# A nanobody interface with a DUF6916 domain

An aspartate, set between an alanine and a proline in a surface loop, distinguished the site addressed here on a DUF6916 domain-containing protein from Acidobacteriota. The binder was a 119-residue nanobody. All structures and binding effects below were inferred by computation, and none was observed experimentally.

Target sequence: MLDTLNYEELAAQVNTKFLVTEMADPFELELIEATERRITPSQEVFSLIFLGPKDLLLPQRMYQLAHARLGDGVLFLVPIEHSETGVKYEAAFNRLINPADFKRD

Starting nanobody: QVQLVESGGGLVQPGGSLRLSCAASGSVESFYAVGWYRQAPGEQRESVASMNRGGGRAYADSVKGRFTISRDNAKNTVALQMNSLKPEDTAVYYCHAYGVSNDEIVSYWGQGTQVTVSS

Folding the sequences together gives this model.
């Protein structure tokens, strides 16, 4: 599921396309940024920033997405910027930490 | 390479029905989305219906309640049942699929099948 993948898996897919698959004309979002991960004693925080078409504004809600490498899943998308280049959306991740799960090699 | 081949088009009177079929050379259940588009002479291609991998279906407002998209994984086909046809449904209908090639989302298009609704 997209919402359970680790930061490294998600960040590796910056500049790749995701497909929104729940409408008659499915469309692409491009992952343009994985924000710098912030780690506290209790949580891991980061966001994915997507760019979508400028003439299609998605309301804030859960969306069914598909990705060629990461598979399918549902992400909560919030529109954060609307410009001539497109609409940016944020999927925010706020995860409880088990320190053993985040030890680096 | 994925190939999509449409069939089932033809001439029908208003109020009639047609069933379009799209045979795929790849597994239909592996597509992220499959669907139908149509294009009338002098007009832009428009979406008609789609079905995602989870089986969710969506339709253009102009065809809701009259058209039904379905897939048959055993036959590796996608179908569009078109009922209560109107002259404005006259168009070339194209099968479309979003699949994967080299770990990227790609589009596949059929060559189209003509649907004509006329007295």

Numbering runs sequentially along each chain rather than by an antibody scheme. In the starting model, the aspartate, target D25, was hydrogen-bonded to the binder's framework residue Y37. CDR2 lay along the target's T21–P26 loop, while CDR1 and CDR3 approached target L19, A66 and A68. Binder R53 and D103 formed salt bridges with target D72 and R69, respectively. Each trial mutated the best design so far, termed the baseline, and was compared with it.

## The CDRs around target L19 and A24

Owing to Y32H+Y98M in trial 1, the complex was predicted to weaken. In CDR1, H32 kept target A66, lost A68 and hydrogen-bonded to D72. In CDR3, M98 still met target L19 and P26, but binder I105 lost target F18. The new hydrogen bond apparently did not offset the exchange of two large rings for smaller side chains.

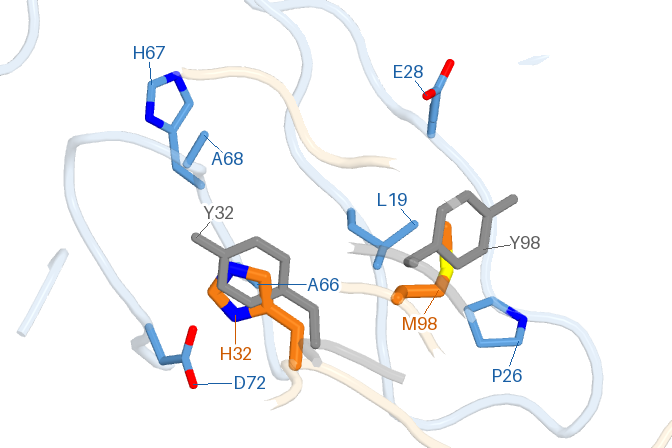
Y32H+Y98M near target L19, P26, A66, A68 and D72, with old side chains gray, new ones orange and target residues blue. Here and below, any dashes link polar atoms that lie close in one sampled model; the discussion ignores those that don't recur across predictions.

Following A58I+E104W in trial 2, the binder was expected to bind much more weakly, and no reliable complex was modelled. A58 of CDR2 had rested against target M23 and A24, whereas E104 of CDR3 had only grazed target A68. Both replacements added bulk, and either could have disturbed the fit.

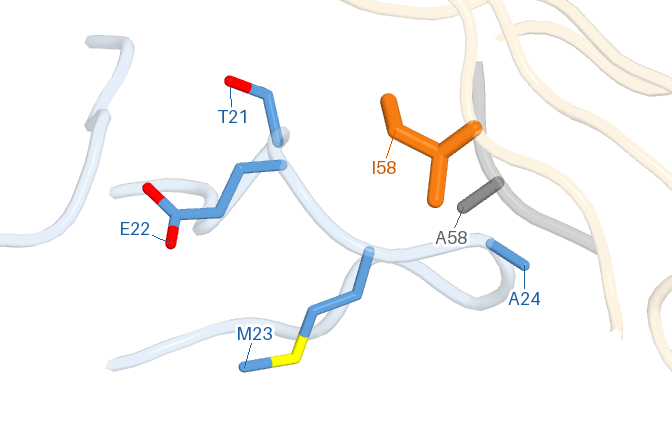
A58I beside target T21, E22, M23 and A24.

In trial 3, the S50V+I105V variant was computed to engage the target less strongly than the baseline. Valine at CDR2 position 50 retained target A24 and P26 but could not reproduce the serine's hydrogen bond to the M23 backbone. In CDR3, shortening I105 gave up close contact with target F18 and L19. Binder Y32 gained contacts with target H67 and the A68 backbone, without evident compensation.

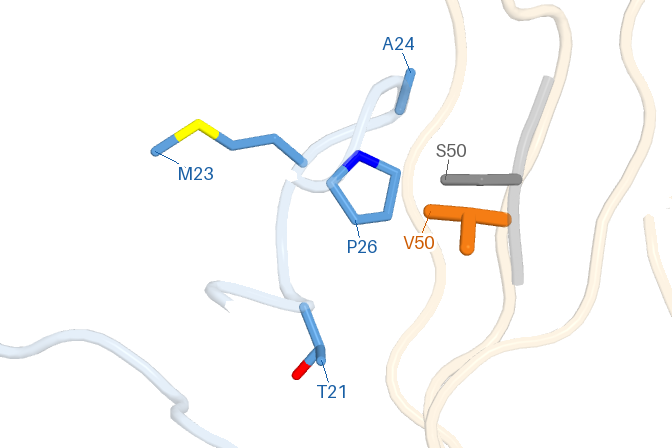
S50V beside target T21, M23, A24 and P26.

The S50M+A58V mutant of trial 4 was classified as roughly neutral in predicted affinity, so the baseline stood. M50 also lacked the backbone hydrogen bond, but it extended to target T21 and E22 while retaining A24 and P26, perhaps replacing that bond with a broader contact. V58 met target M23 and A24 as alanine had.

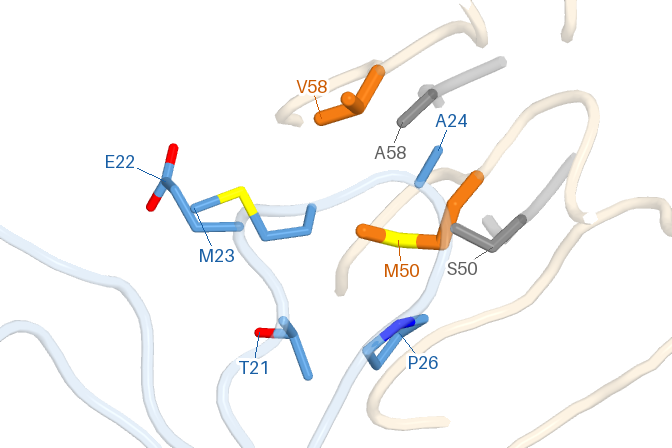
S50M+A58V along the target loop from T21 to P26.

According to the prediction, the Y59R+I105V variant of trial 5 bound far worse than the baseline, with no dependable binding geometry. Y59 of CDR2 had scarcely reached target A24, so its direct contacts offered little explanation. I105V again trimmed the side chain facing target F18 and L19.

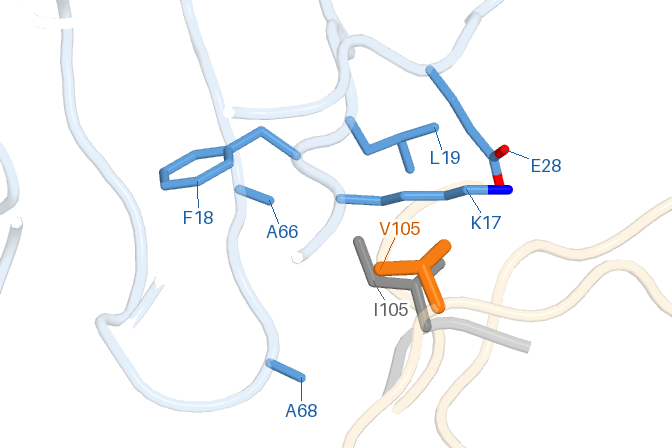
I105V near target F18, L19, A66 and A68.

Owing to Y98Q+D103E in trial 6, the modelled complex weakened sharply and could not be placed with confidence. Y98 had covered target L19 and P26, a nonpolar surface that probably suited glutamine poorly. The other CDR3 mutation kept the charge that paired with target R69 but lengthened the side chain, and the two effects were not separated.

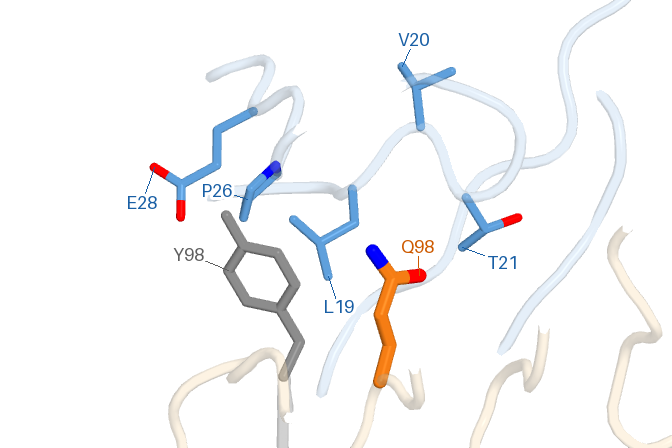
Y98Q near target L19, T21 and P26.

Following Y32F+I105V in trial 7, the binder was predicted to bind about as strongly as before, and the baseline was retained. F32 kept target A66 and A68 and added L19 and H67, while V105 only brushed L19 and A68. The ring may have covered surface that valine vacated. I105V was thus tolerable in at least one combination.

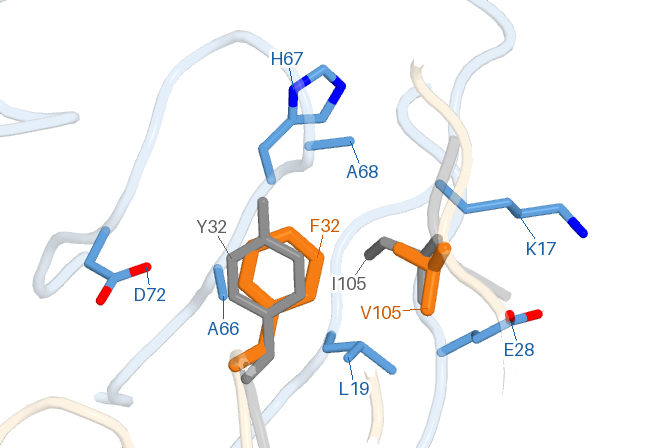
Y32F+I105V near target L19, A66, H67 and A68.

In trial 8, the S50P+E104P variant was computed to engage the target far less strongly than the baseline, and its position on the target was uncertain. Binder S50 had contacted target M23, A24 and P26, whereas binder E104 was peripheral. Proline restricts the backbone and removes its amide hydrogen, so either mutation might have distorted its CDR.

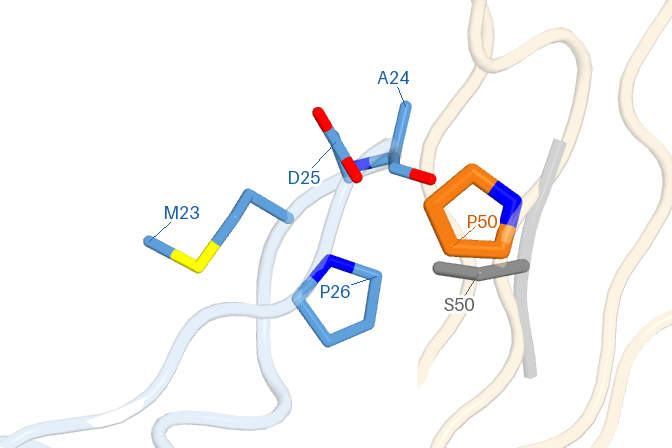
S50P near target M23, A24, D25 and P26, laid onto the earlier design's pose.

Trial 9 classified Y32G+S50L as strongly affinity-reducing in the model, which yielded no credible complex. Glycine removed the binder ring next to target A66 and A68, and leucine put a branched side chain against the target's M23–P26 loop. Size alone was an unlikely explanation at position 50, since methionine had been accommodated.

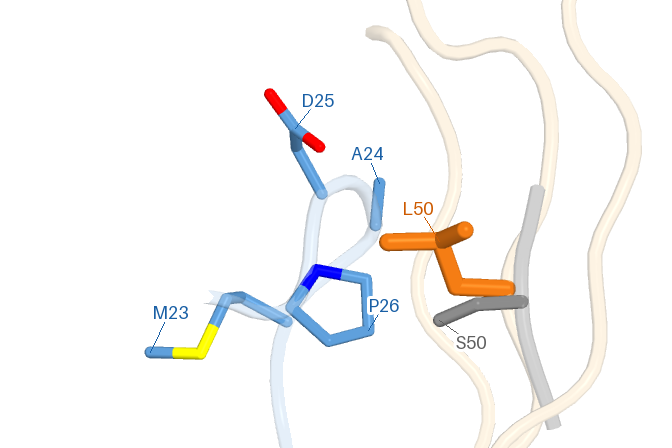
S50L near target M23, A24, D25 and P26, laid onto the earlier design's pose.

## CDR1 and the surrounding contacts

According to the prediction, the A33V variant of trial 10 bound better than the baseline, which it replaced. Alanine at this CDR1 position had hardly reached target L19 and P26, whereas valine sat against T21 and P26. Its two extra methyl groups plausibly filled a gap there. Binder Y32 shifted from target A68 to H67, G71 and D72. The gain came even though binder S50 lost target P26 and binder N52 lost its hydrogen bond to the target T21 backbone.

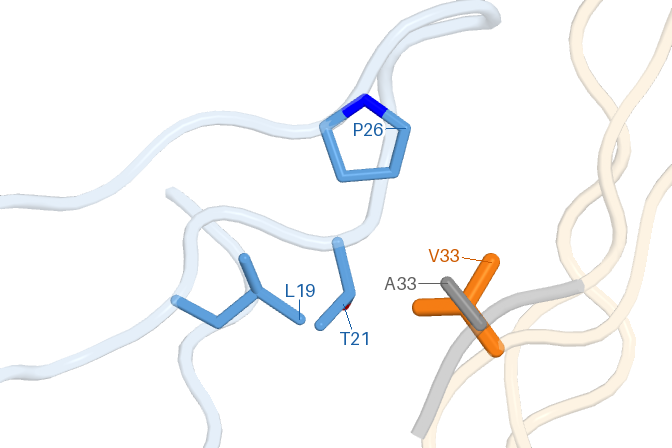
A33V beside target L19, T21 and P26.

With Y32F+D103S in trial 11, the predicted complex stayed about as stable as before, and the baseline was unchanged. F32 contacted target A66, H67 and A68, but lost G71, D72 and the tyrosine's hydrogen bond to the H67 backbone. S103 still touched target R69 without a salt bridge. Neither polar interaction appeared essential.

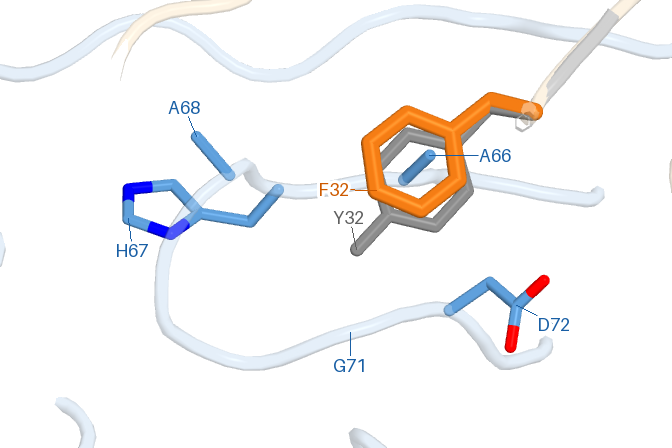
Y32F near target A66, H67, A68, G71 and D72.

Following A58V+I105T in trial 12, the binder was expected to bind much more weakly, and no trustworthy arrangement emerged. In this baseline, binder I105 lay against target L19, A66, H67 and A68, largely nonpolar surroundings for a threonine hydroxyl. A58V, facing target M23 and A24, had been tolerated in trial 4, which cast suspicion on I105T without isolating it.

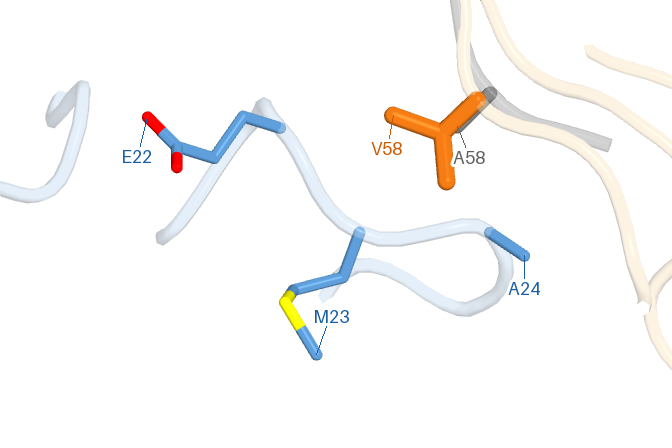
A58V beside target E22, M23 and A24.

In trial 13, the Y32S+Y98F variant was computed to engage the target about as strongly as the baseline and was not adopted. F98 preserved the contacts with target L19 and P26, suggesting that the ring mattered more than its hydroxyl. S32 only skimmed target L19 and A66, so the tyrosine's broad contact seemed dispensable.

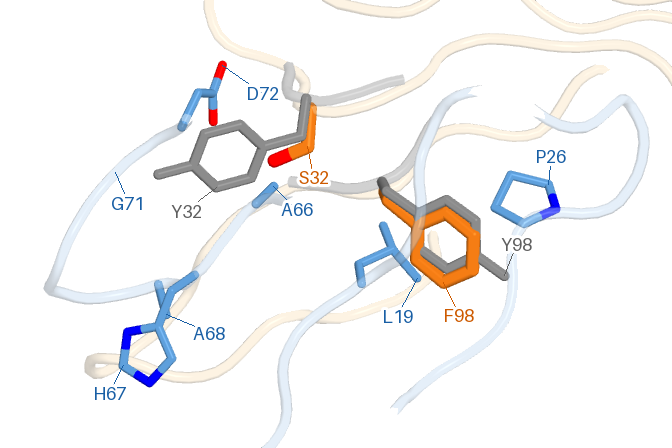
Y32S+Y98F near target L19, P26, A66, H67 and D72.

The Y32H+S50L mutant of trial 14 fell into the strongly affinity-reducing class by prediction, without a well-defined complex. Histidine replaced the tyrosine that bonded to the target H67 backbone, and leucine replaced the serine that bonded to the target M23 backbone. S50L had now accompanied two large losses, whereas position 32 had accepted serine, making leucine the likelier cause.

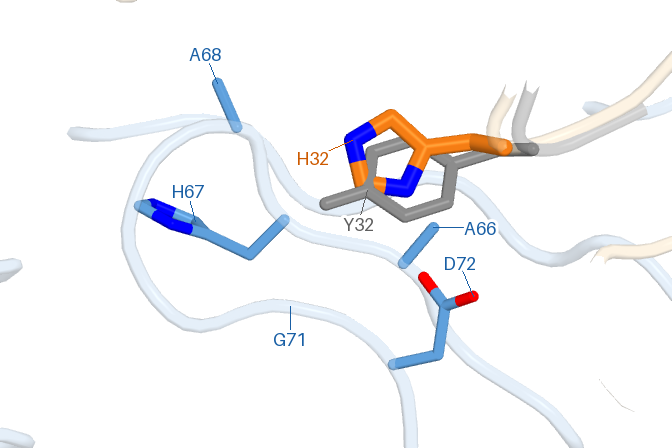
Y32H near target A66, H67, A68, G71 and D72.

According to the prediction, the R53D+I105E variant of trial 15 bound far worse than the baseline, and its docking was unresolved. Reversing the charge of CDR2 residue R53 would turn its salt bridge with target D72 into repulsion. E105 would bring a carboxylate to the surface around target L19 and A66. Either could have accounted for the loss.

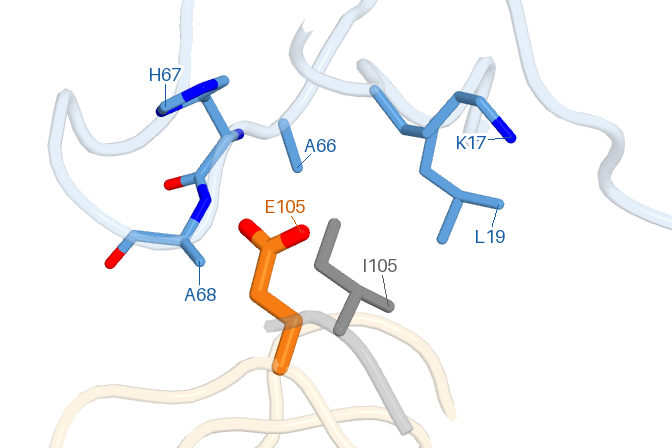
I105E near target L19, A66, H67 and A68, laid onto the earlier design's pose.

Owing to Y32T+S50A in trial 16, the complex was predicted to strengthen, and both mutations entered the baseline. T32 made only glancing contact with target L19, T21 and A66. A50 retained target A24 but gave up the hydrogen bond to M23. Meanwhile, binder N52 gained a hydrogen bond to target T21. The smaller side chains may have let CDR2 settle more favorably, although neither mutation could be credited alone.

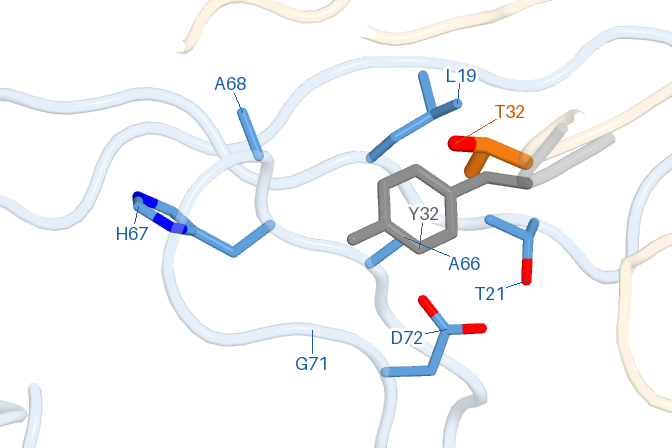
Y32T near target L19, T21, A66, H67 and D72.

## CDR2 and the surface around target T21

Following N52V in trial 17, the binder was predicted to bind much more weakly. In the baseline, this CDR2 asparagine hydrogen-bonded to both the side chain and, once again, the backbone of target T21. Valine still touched T21 but could form neither bond, and binder Y37 lost its close packing with target D25. As a single mutation, it pointed to a need for polar pairing at T21.

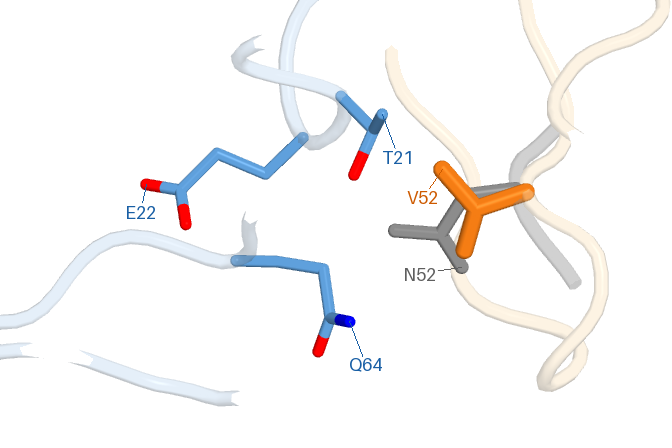
N52V beside target T21, E22 and Q64.

In trial 18, the T32L+G54L variant was computed to engage the target more strongly than the baseline and took its place. G54 of CDR2 had made no consistent contact, whereas L54 reached target M1, Q64, D72 and G73. L32 met target A66, and binder R53 now also packed against target D72. In CDR3, I105 withdrew from target L19 and A68, and D103 kept only its salt bridge to R69. The surface newly covered by L54 was a plausible source of the gain, but was not tested separately.

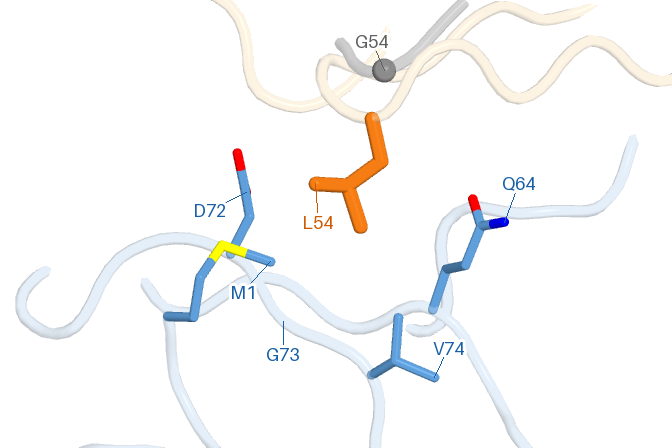
G54L near target M1, Q64, D72, G73 and V74.

The V33T+Y98M mutant of trial 19 was classified as affinity-reducing in the prediction and was set aside. T33 kept target T21 and P26, but with a hydroxyl in place of a methyl group. M98 retained target L19 and lost P26. Both changes probably gave the proline poorer nonpolar cover, despite added contacts of binder L32 with target L19 and binder D103 with target R69.

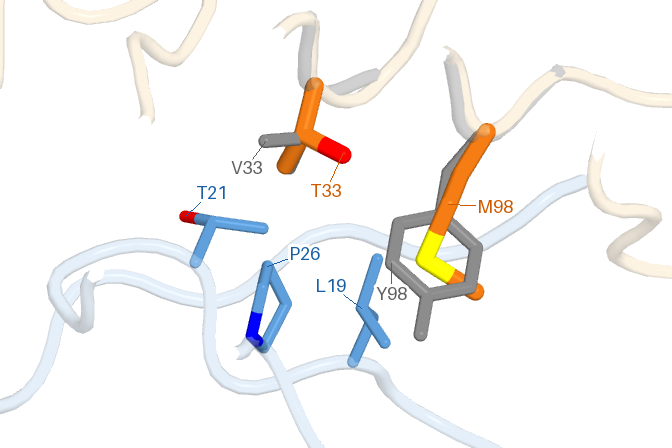
V33T+Y98M near target L19, T21 and P26.

## The interface as a whole

The best design was that of trial 18, carrying Y32L+A33V+S50A+G54L relative to the start. It was predicted to bind far better than the starting nanobody, with a confidently modelled interface.

Final nanobody: QVQLVESGGGLVQPGGSLRLSCAASGSVESFLVVGWYRQAPGEQRESVAAMNRLGGRAYADSVKGRFTISRDNAKNTVALQMNSLKPEDTAVYYCHAYGVSNDEIVSYWGQGTQVTVSS

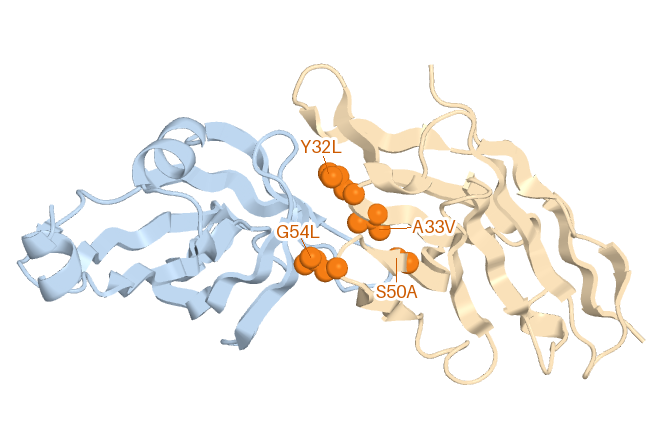
The final complex, with the target pale blue, the binder pale orange and side chains that differ from the start shown as orange spheres.

The predictions favored nonpolar cover over target L19, T21 and P26, supplied by binder V33 and an aromatic residue at 98, together with hydrogen bonds from binder N52 to target T21. They also favored designs with leucine at binder position 54, beside target M1, Q64, D72 and G73, and alanine at 50, against target A24. Binder R53 paired with target D72 in the final model. Framework residues Y37 and S47 flanked target D25, but were never varied.

Binder position 32 accepted small, aliphatic and aromatic side chains, and the salt bridge from binder D103 to target R69 appeared optional. The predictions argued most directly against replacing N52 with a nonpolar residue. From paired mutations, and so less certainly, they also disfavored leucine or proline at 50, methionine or glutamine at 98, an acidic residue at 53, and polar or charged residues at 105.